# Mutations of a minibinder against an actinomycete SRPBCC family protein

The target, an SRPBCC family protein from Actinomycetes, has the sequence: MSFFSSSSNGGPGDGGAAAGAARGEEAWDGGPVDGAEVTRTAAAPPAAVWAVLADGWLYANWVVGASRIRDVDASWPQSGARIHHSVGVWPALIDDSTRVLAAVTERELVLQARAWPAGEAVVRIVLEPESGGRTILRMTEDAAAGPGRVIPHPVRQALIVPRNRESLLRLCLLAQGRPDDLLDPARRRGELR

The starting design, a 63-residue minibinder, is: SEEERERRKRELFVALIFQRSPEFRRRFRESGMSAEEYLEKHLDELPPESLERLRARVEEAFA

The predicted pose of the binder on its target:
Amino acid sequence: MSFFSSSSNGGPGDGGAAAGAARGEEAWDGGPVDGAEVTRTAAAPPAAVWAVLADGWLYANWVVGASRIRDVDASWPQSGARIHHSVGVWPALIDDSTRVLAAVTERELVLQARAWPAGEAVVRIVLEPESGGRTILRMTEDAAAGPGRVIPHPVRQALIVPRNRESLLRLCLLAQGRPDDLLDPARRRGELR
Amino acid sequence: SEEERERRKRELFVALIFQRSPEFRRRFRESGMSAEEYLEKHLDELPPESLERLRARVEEAFA
Repeated sequence: MSFFSSSSNGGPGDGGAAAGAARGEEAWDGGPVDGAEVTRTAAAPPAAVWAVLADGWLYANWVVGASRIRDVDASWPQSGARIHHSVGVWPALIDDSTRVLAAVTERELVLQARAWPAGEAVVRIVLEPESGGRTILRMTEDAAAGPGRVIPHPVRQALIVPRNRESLLRLCLLAQGRPDDLLDPARRRGELR
Repeated sequence: SEEERERRKRELFVALIFQRSPEFRRRFRESGMSAEEYLEKHLDELPPESLERLRARVEEAFA
């Protein structure tokens, strides 16, 4: 769905200005996202799920429709940190970003994603520990600003929900991976260095 | 569709590889290739037993 649905100006010369955080607050009031909740249980503890969320370079690999990642802020996933995308085809590339609105380690991640043609969406992912080393994941998303809010809520939710079911499937499978499954021969058991 | 399902399987397989080999992911990123092209050229650099386990997980997820 969404390579072409991520678009924004990343802002030139962004020297870490706090202005970005203020904008995120206008799009999201700190409450629940008004969307159908997608739920999936991971056979992995909250720490393992969080490790996937904390690796911003994996974002495009589990979030269905995410644009190619150009860079990830070193502070990701702390509040205010960004993933920087490239959207489009050369020479019509547009810089775009996804920003953390709130993060509570191993419990909650709230993101502001820029998505053409909808503009902005807020995505909320909640992690609930469950017995047996499992985690219940709950994900909600809706358009928060821009032209996507003109689309009636049930219609945009019918497009969002299936995409997010797939994203949660991918997130769970990534989190359920075992640490001893190293695939990089250069890193396996420190054999090269 | 079947074509869409196979595409989703390939995308998940790539995701699992990139999660488990950050160095492979970094080299892919620096190559400028598509993920499909890069894997075709470089997948044999990875341990085959581990790749078989990842492939099995992908198939199980779509069963």

The site joins a largely hydrophobic target surface (W57, L58, L173, L174) to polar and charged neighbours (D55, N61, E166, R170). The binder's first helix lays L12, A15, L16 and Q19 against it, while R8 and E11 form salt bridges with target E166 and R170. From the second helix, R25 and R29 reach target W57.

All structures and binding effects described here are computed, not measured. Each mutant is compared with the working design, the best one up to that point.

## L12I

With L12I, predicted affinity is much higher. Isoleucine lies against target R170 and L173, just as leucine did. The partners do not explain the gain, though branching nearer the backbone may fit this surface more closely. This mutant becomes the working design.

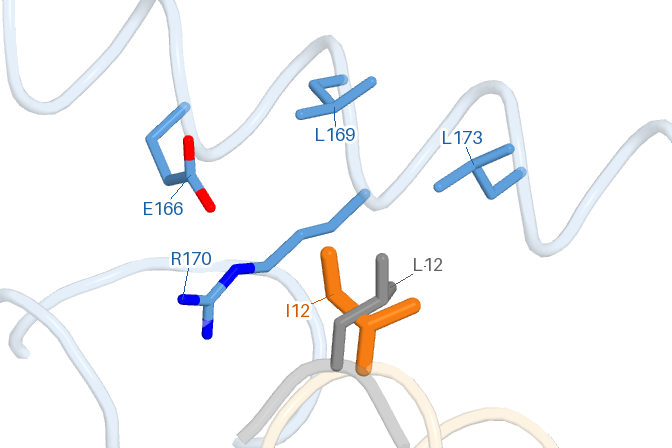
L12I beside target E166, L169, R170 and L173, with the old side chain in gray, the new one in orange and target residues in blue. Throughout, dashed lines are the polar contacts of just the one model drawn; the text goes by what most predictions agree on, which may be fewer bonds.

## R20N and R25K

The calculation strongly disfavors R20N with R25K. Binder R20, on the first helix, had touched target G177 and L183, while R25 paired with target D55 and lay against W57 and L58. Both replacements shorten the reach, but the mutant cannot be placed reliably, so its contacts are unknown.

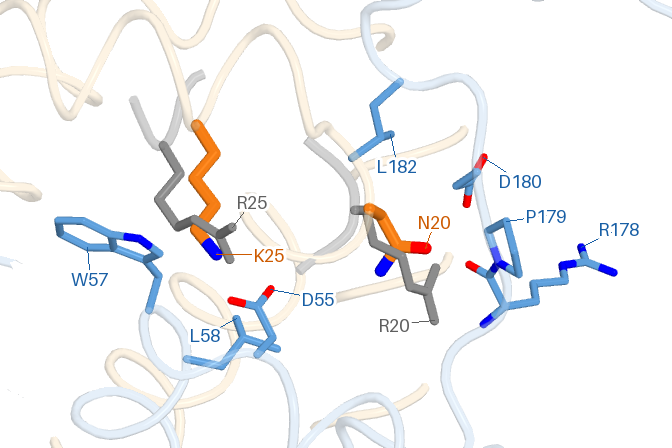
R20N and R25K with target D55, W57, L58 and L182.

## V14A

V14A is predicted to destabilize the complex. This first-helix valine only grazes target N61, and alanine makes no lasting contact. Binder R20 also loses target L183, and R25 loses W57, suggesting that valine supports the interface indirectly.

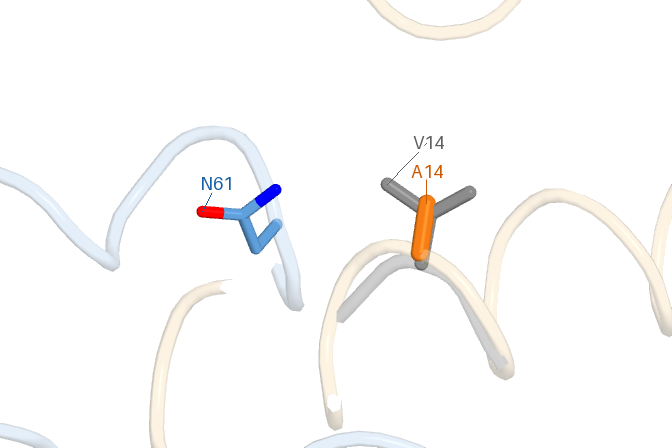
V14A near target N61.

## F18Y and P22A

Predicted affinity is far lower for F18Y with P22A. In the first helix, tyrosine gives up phenylalanine's faint contact with target L58 and N61; in the second, alanine brushes target D184 as proline did. The binder moves: R20 trades target L183 for a hydrogen bond to the Q176 backbone, and R25 leaves W57 and L58. Either the added hydroxyl or the lost rigidity of proline could be responsible.

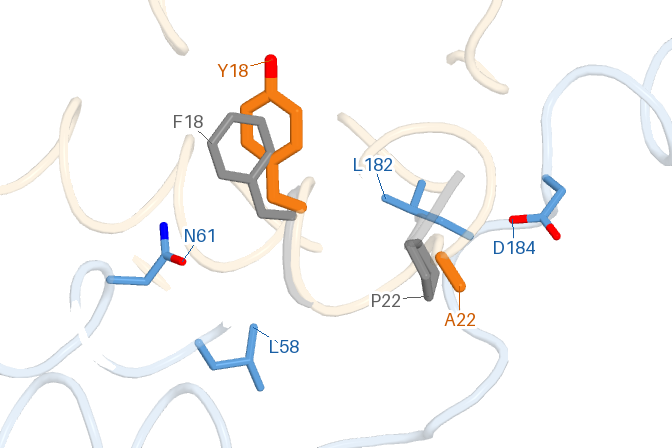
F18Y and P22A with target L58, N61, L182 and D184.

## V14I and F18L

V14I with F18L is disfavored by the calculation. Both positions stay hydrophobic, yet isoleucine misses target N61, and leucine only skims L58 and N61. As the binder resettles, its P47 gains target L182, but R20 loses L183 and R25 loses W57 and L58. Side-chain shape here may help position the binder.

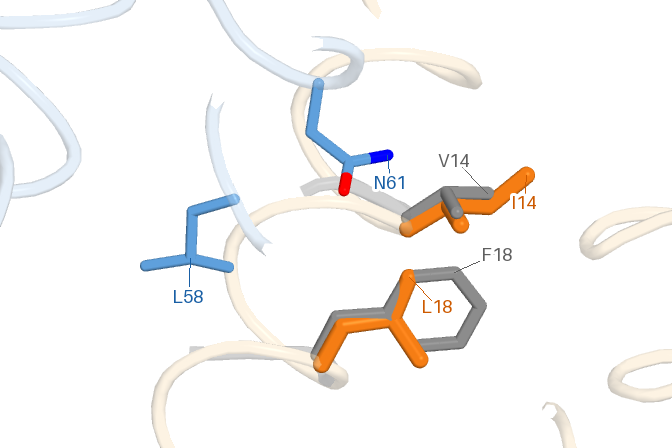
V14I and F18L near target L58 and N61.

## R10Y

R10Y lowers predicted affinity. Neither side chain at this first-helix position holds a contact with the target, so the interface offers no explanation. Losing a charged, helix-friendly residue may affect the binder itself.

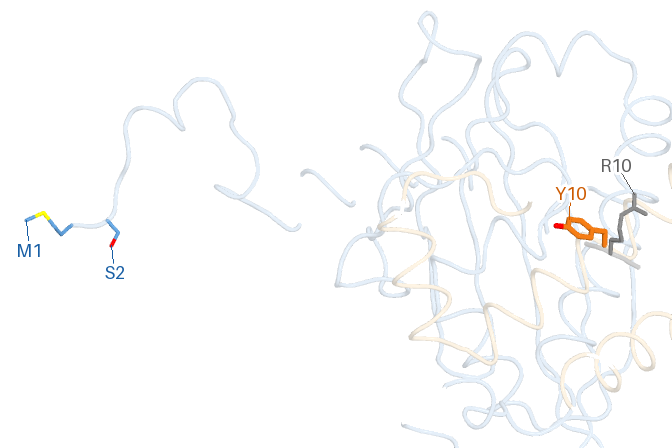
R10Y with target M1 and S2.

## Q19M and R20Y

Together, Q19M and R20Y are predicted to destabilize the complex greatly. Methionine keeps target L58 and L174 and adds V52, but cannot make glutamine's hydrogen bond to the L174 backbone. Tyrosine bonds to the backbone of target L174 and G177 and exchanges L183 for L182. The binder shifts, and its S21 also loses target L183. The new contacts evidently do not compensate.

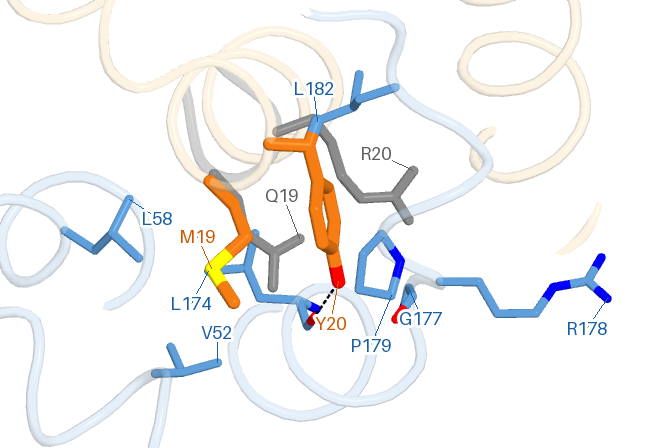
Q19M and R20Y among target V52, L58, L174, G177 and L182.

## Q19R and R25F

The calculation favors Q19R with R25F. R19 lies against target V52 and L174, giving up L58 and the backbone hydrogen bond. F25 forfeits the salt bridge to target D55 but keeps W57 and L58, a hydrophobic pair that plausibly suits an aromatic ring. The binder repositions, its M33 backbone bonding to target R68 while R20 and P47 leave L183. Neither mutation can be credited alone, and both enter the working design.

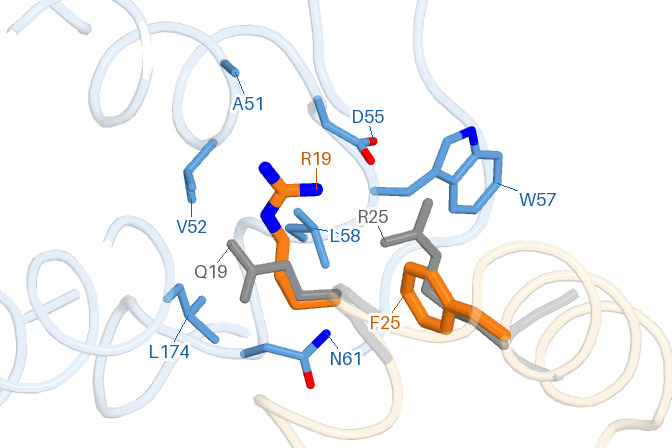
Q19R and R25F with target V52, D55, W57, L58 and L174.

## S50T

S50T leaves predicted affinity essentially unchanged. Serine, in the fourth helix, has no persistent partner, whereas threonine's extra methyl group may be what lets it reach target L182. Binder R19 meanwhile loses target V52. The mutation is not kept.

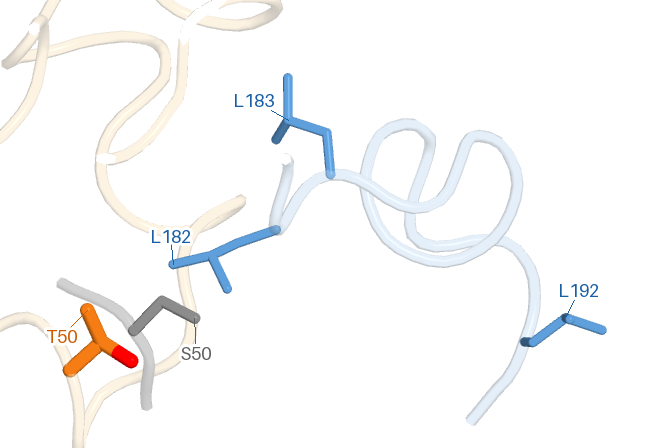
S50T near target L182, L183 and L192.

## A15M

With A15M, predicted affinity falls sharply. Alanine sits against target N61; methionine also reaches R170 and L174. Binder P47 gains target L183, but R19 loses V52 and M33 loses its bond to R68. A long side chain probably crowds a spot where the first helix needs to lie close.

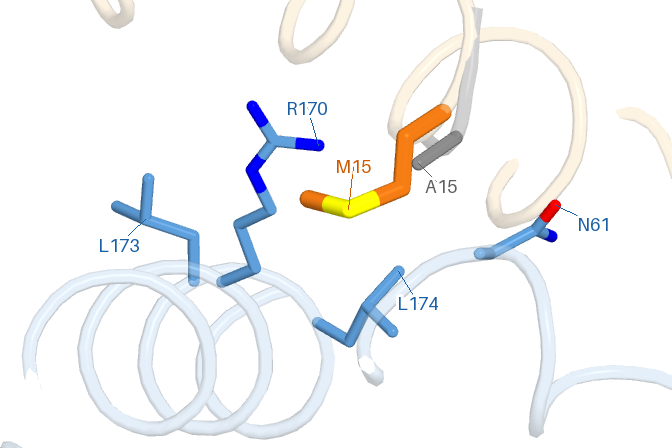
A15M among target N61, R170, L173 and L174.

## R20K and F28K

R20K with F28K is heavily disfavored by the calculation. Binder R20 now bonds to the target Q176 backbone and touches D181 and L182; lysine instead bonds to the R178 backbone and touches G177 and L182. In the second helix, K28 loses phenylalanine's slight contact with target R68, which might repel the new positive charge. Binder F25 also leaves target W57 and L58, and the M33 bond disappears.

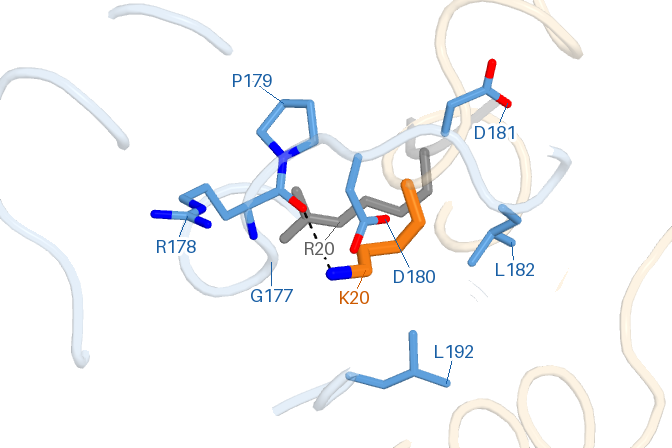
R20K beside target G177, R178, D181 and L182.

## R29L

A large destabilization of the complex is predicted for R29L. Leucine still touches target W57, but the binder is displaced, separating R19 from target V52 and M33 from R68. Arginine may suit the tryptophan better because its flat, charged tip can stack on an aromatic ring.

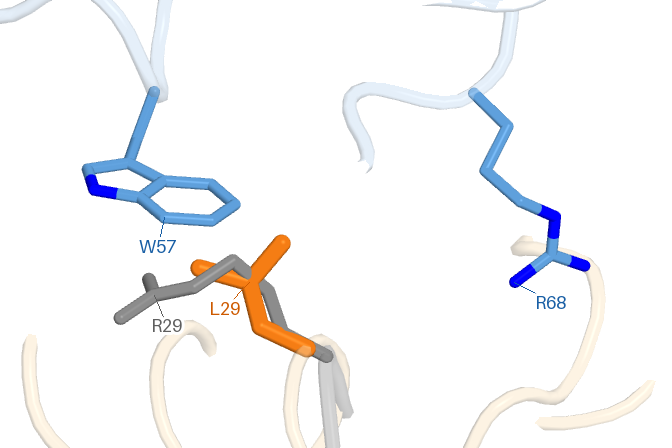
R29L with target W57 and R68.

## R57S

The calculation is indifferent to R57S. This fourth-helix arginine donates a hydrogen bond to the target Q176 backbone, which serine does not replace. The bond seems to contribute little, and the working design stays as it is.

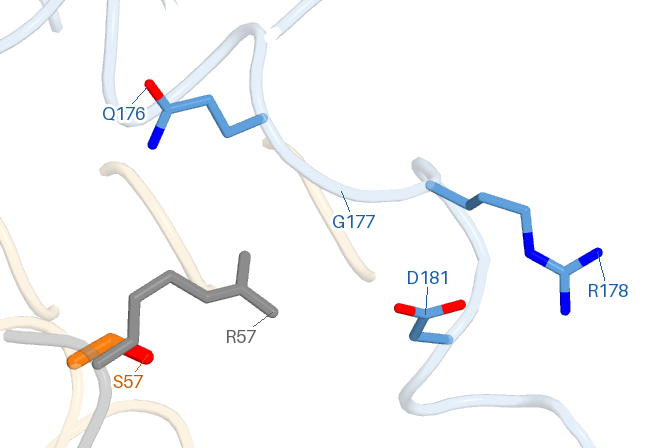
R57S near target Q176, G177, R178 and D181.

## S34E

Predicted affinity is about the same with S34E. Glutamate in this binder loop could in principle pair with target R68, but it merely brushes it, as serine did, and the neighbouring M33 bond is lost. Serine is retained.

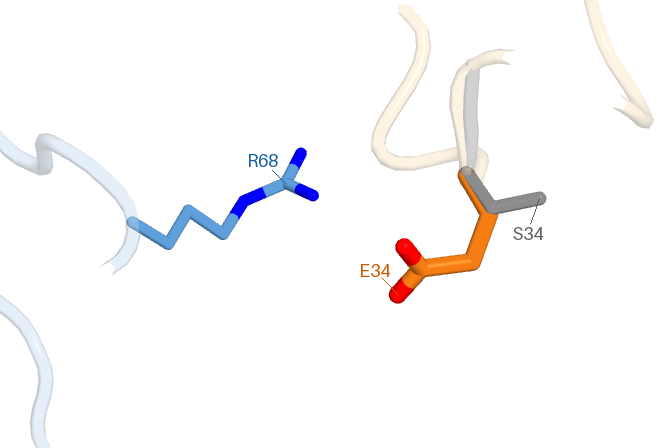
S34E near target R68.

## I12Y and M33Q

I12Y with M33Q gives much lower predicted affinity. Binder I12 had rested on target R170 and L173, and M33 had bonded through its backbone to R68. No dependable arrangement emerges for the mutant. Tyrosine may be too bulky for its place, although glutamine's share cannot be separated.

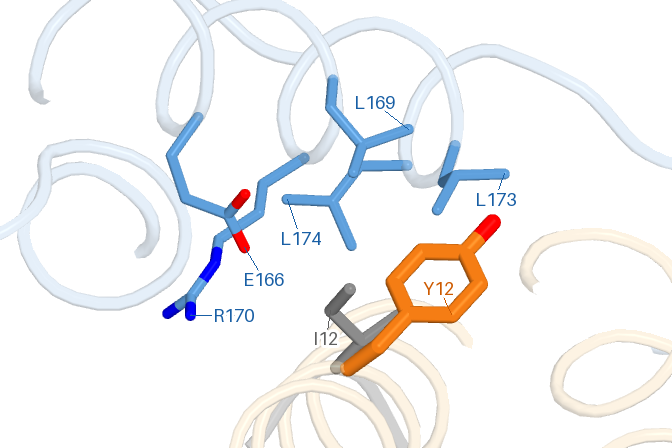
I12Y, overlaid on the earlier design's pose, with target E166, L169, R170, L173 and L174.

## R19Y

R19Y is predicted to destabilize the complex. Tyrosine preserves arginine's contacts with target V52 and L174 and adds L58, so lost contacts are not the explanation. Arginine's flexibility or charge may suit this position better than a rigid ring.

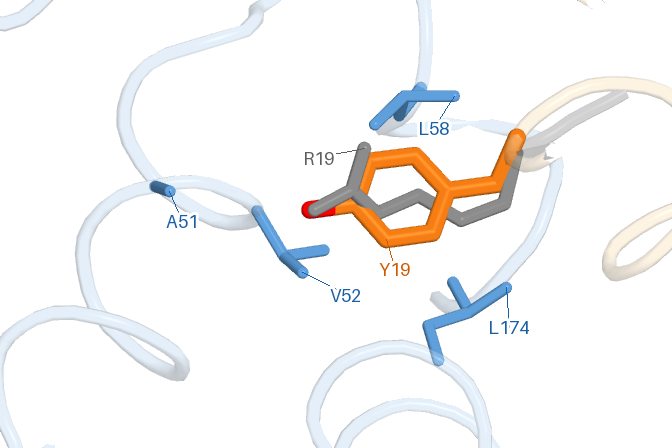
R19Y among target A51, V52, L58 and L174.

## E11K

The calculation disfavors E11K. Glutamate forms a salt bridge with target R170, whereas lysine scarcely reaches it, and binder M33 loses its bond to target R68. Replacing an attractive charge pair with like charges is the probable cause.

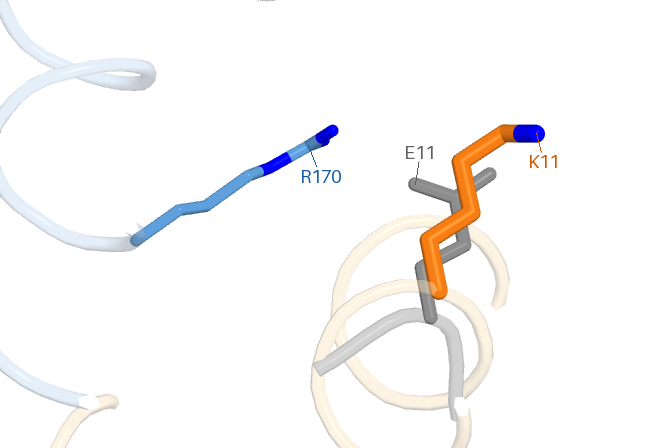
E11K beside target R170.

## What the target wants from a binder

The best design carries L12I, Q19R and R25F. Its predicted affinity is far higher than that of the starting design, and its interface is modelled with confidence.

Its sequence is: SEEERERRKREIFVALIFRRSPEFFRRFRESGMSAEEYLEKHLDELPPESLERLRARVEEAFA

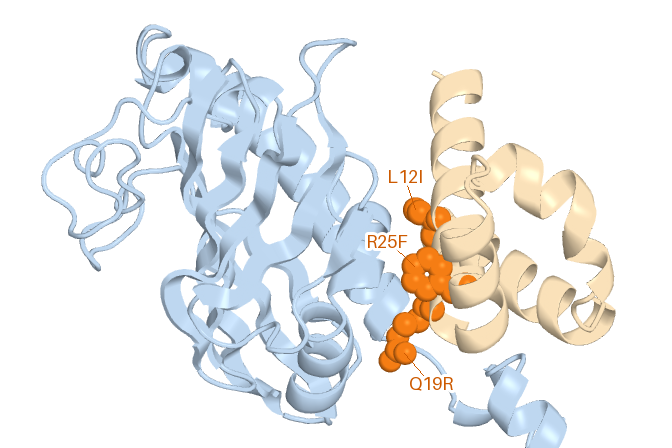
The final complex, with the target in pale blue, the binder in pale orange and side chains that differ from the start as orange spheres.

The predictions favor a first helix fitted closely to the target: isoleucine at binder position 12 against target R170 and L173, a small residue at 15 against N61, and an acidic residue at 11 for R170. Binder R8, paired with target E166, and L16, against L173 and L174, also belong to this interface, though neither is varied.

Nearby, the calculation favors binder R19, against target V52 and L174, together with F25, against W57 and L58, and it prefers arginine to leucine at 29 beside W57. Binder R20, at target Q176, D181 and L182, seems worth keeping, although its disfavored replacements all come with a second mutation. Binder positions 34, 50 and 57 tolerate the substitutions tried.

The predictions argue against bulk at binder position 15 and possibly 12, positive charge at 11, and tyrosine at 10 or 19. They also suggest preserving V14 and F18 despite their marginal contacts. On this surface, additional contacts alone do not bring higher predicted affinity, and fit and charge appear to matter more.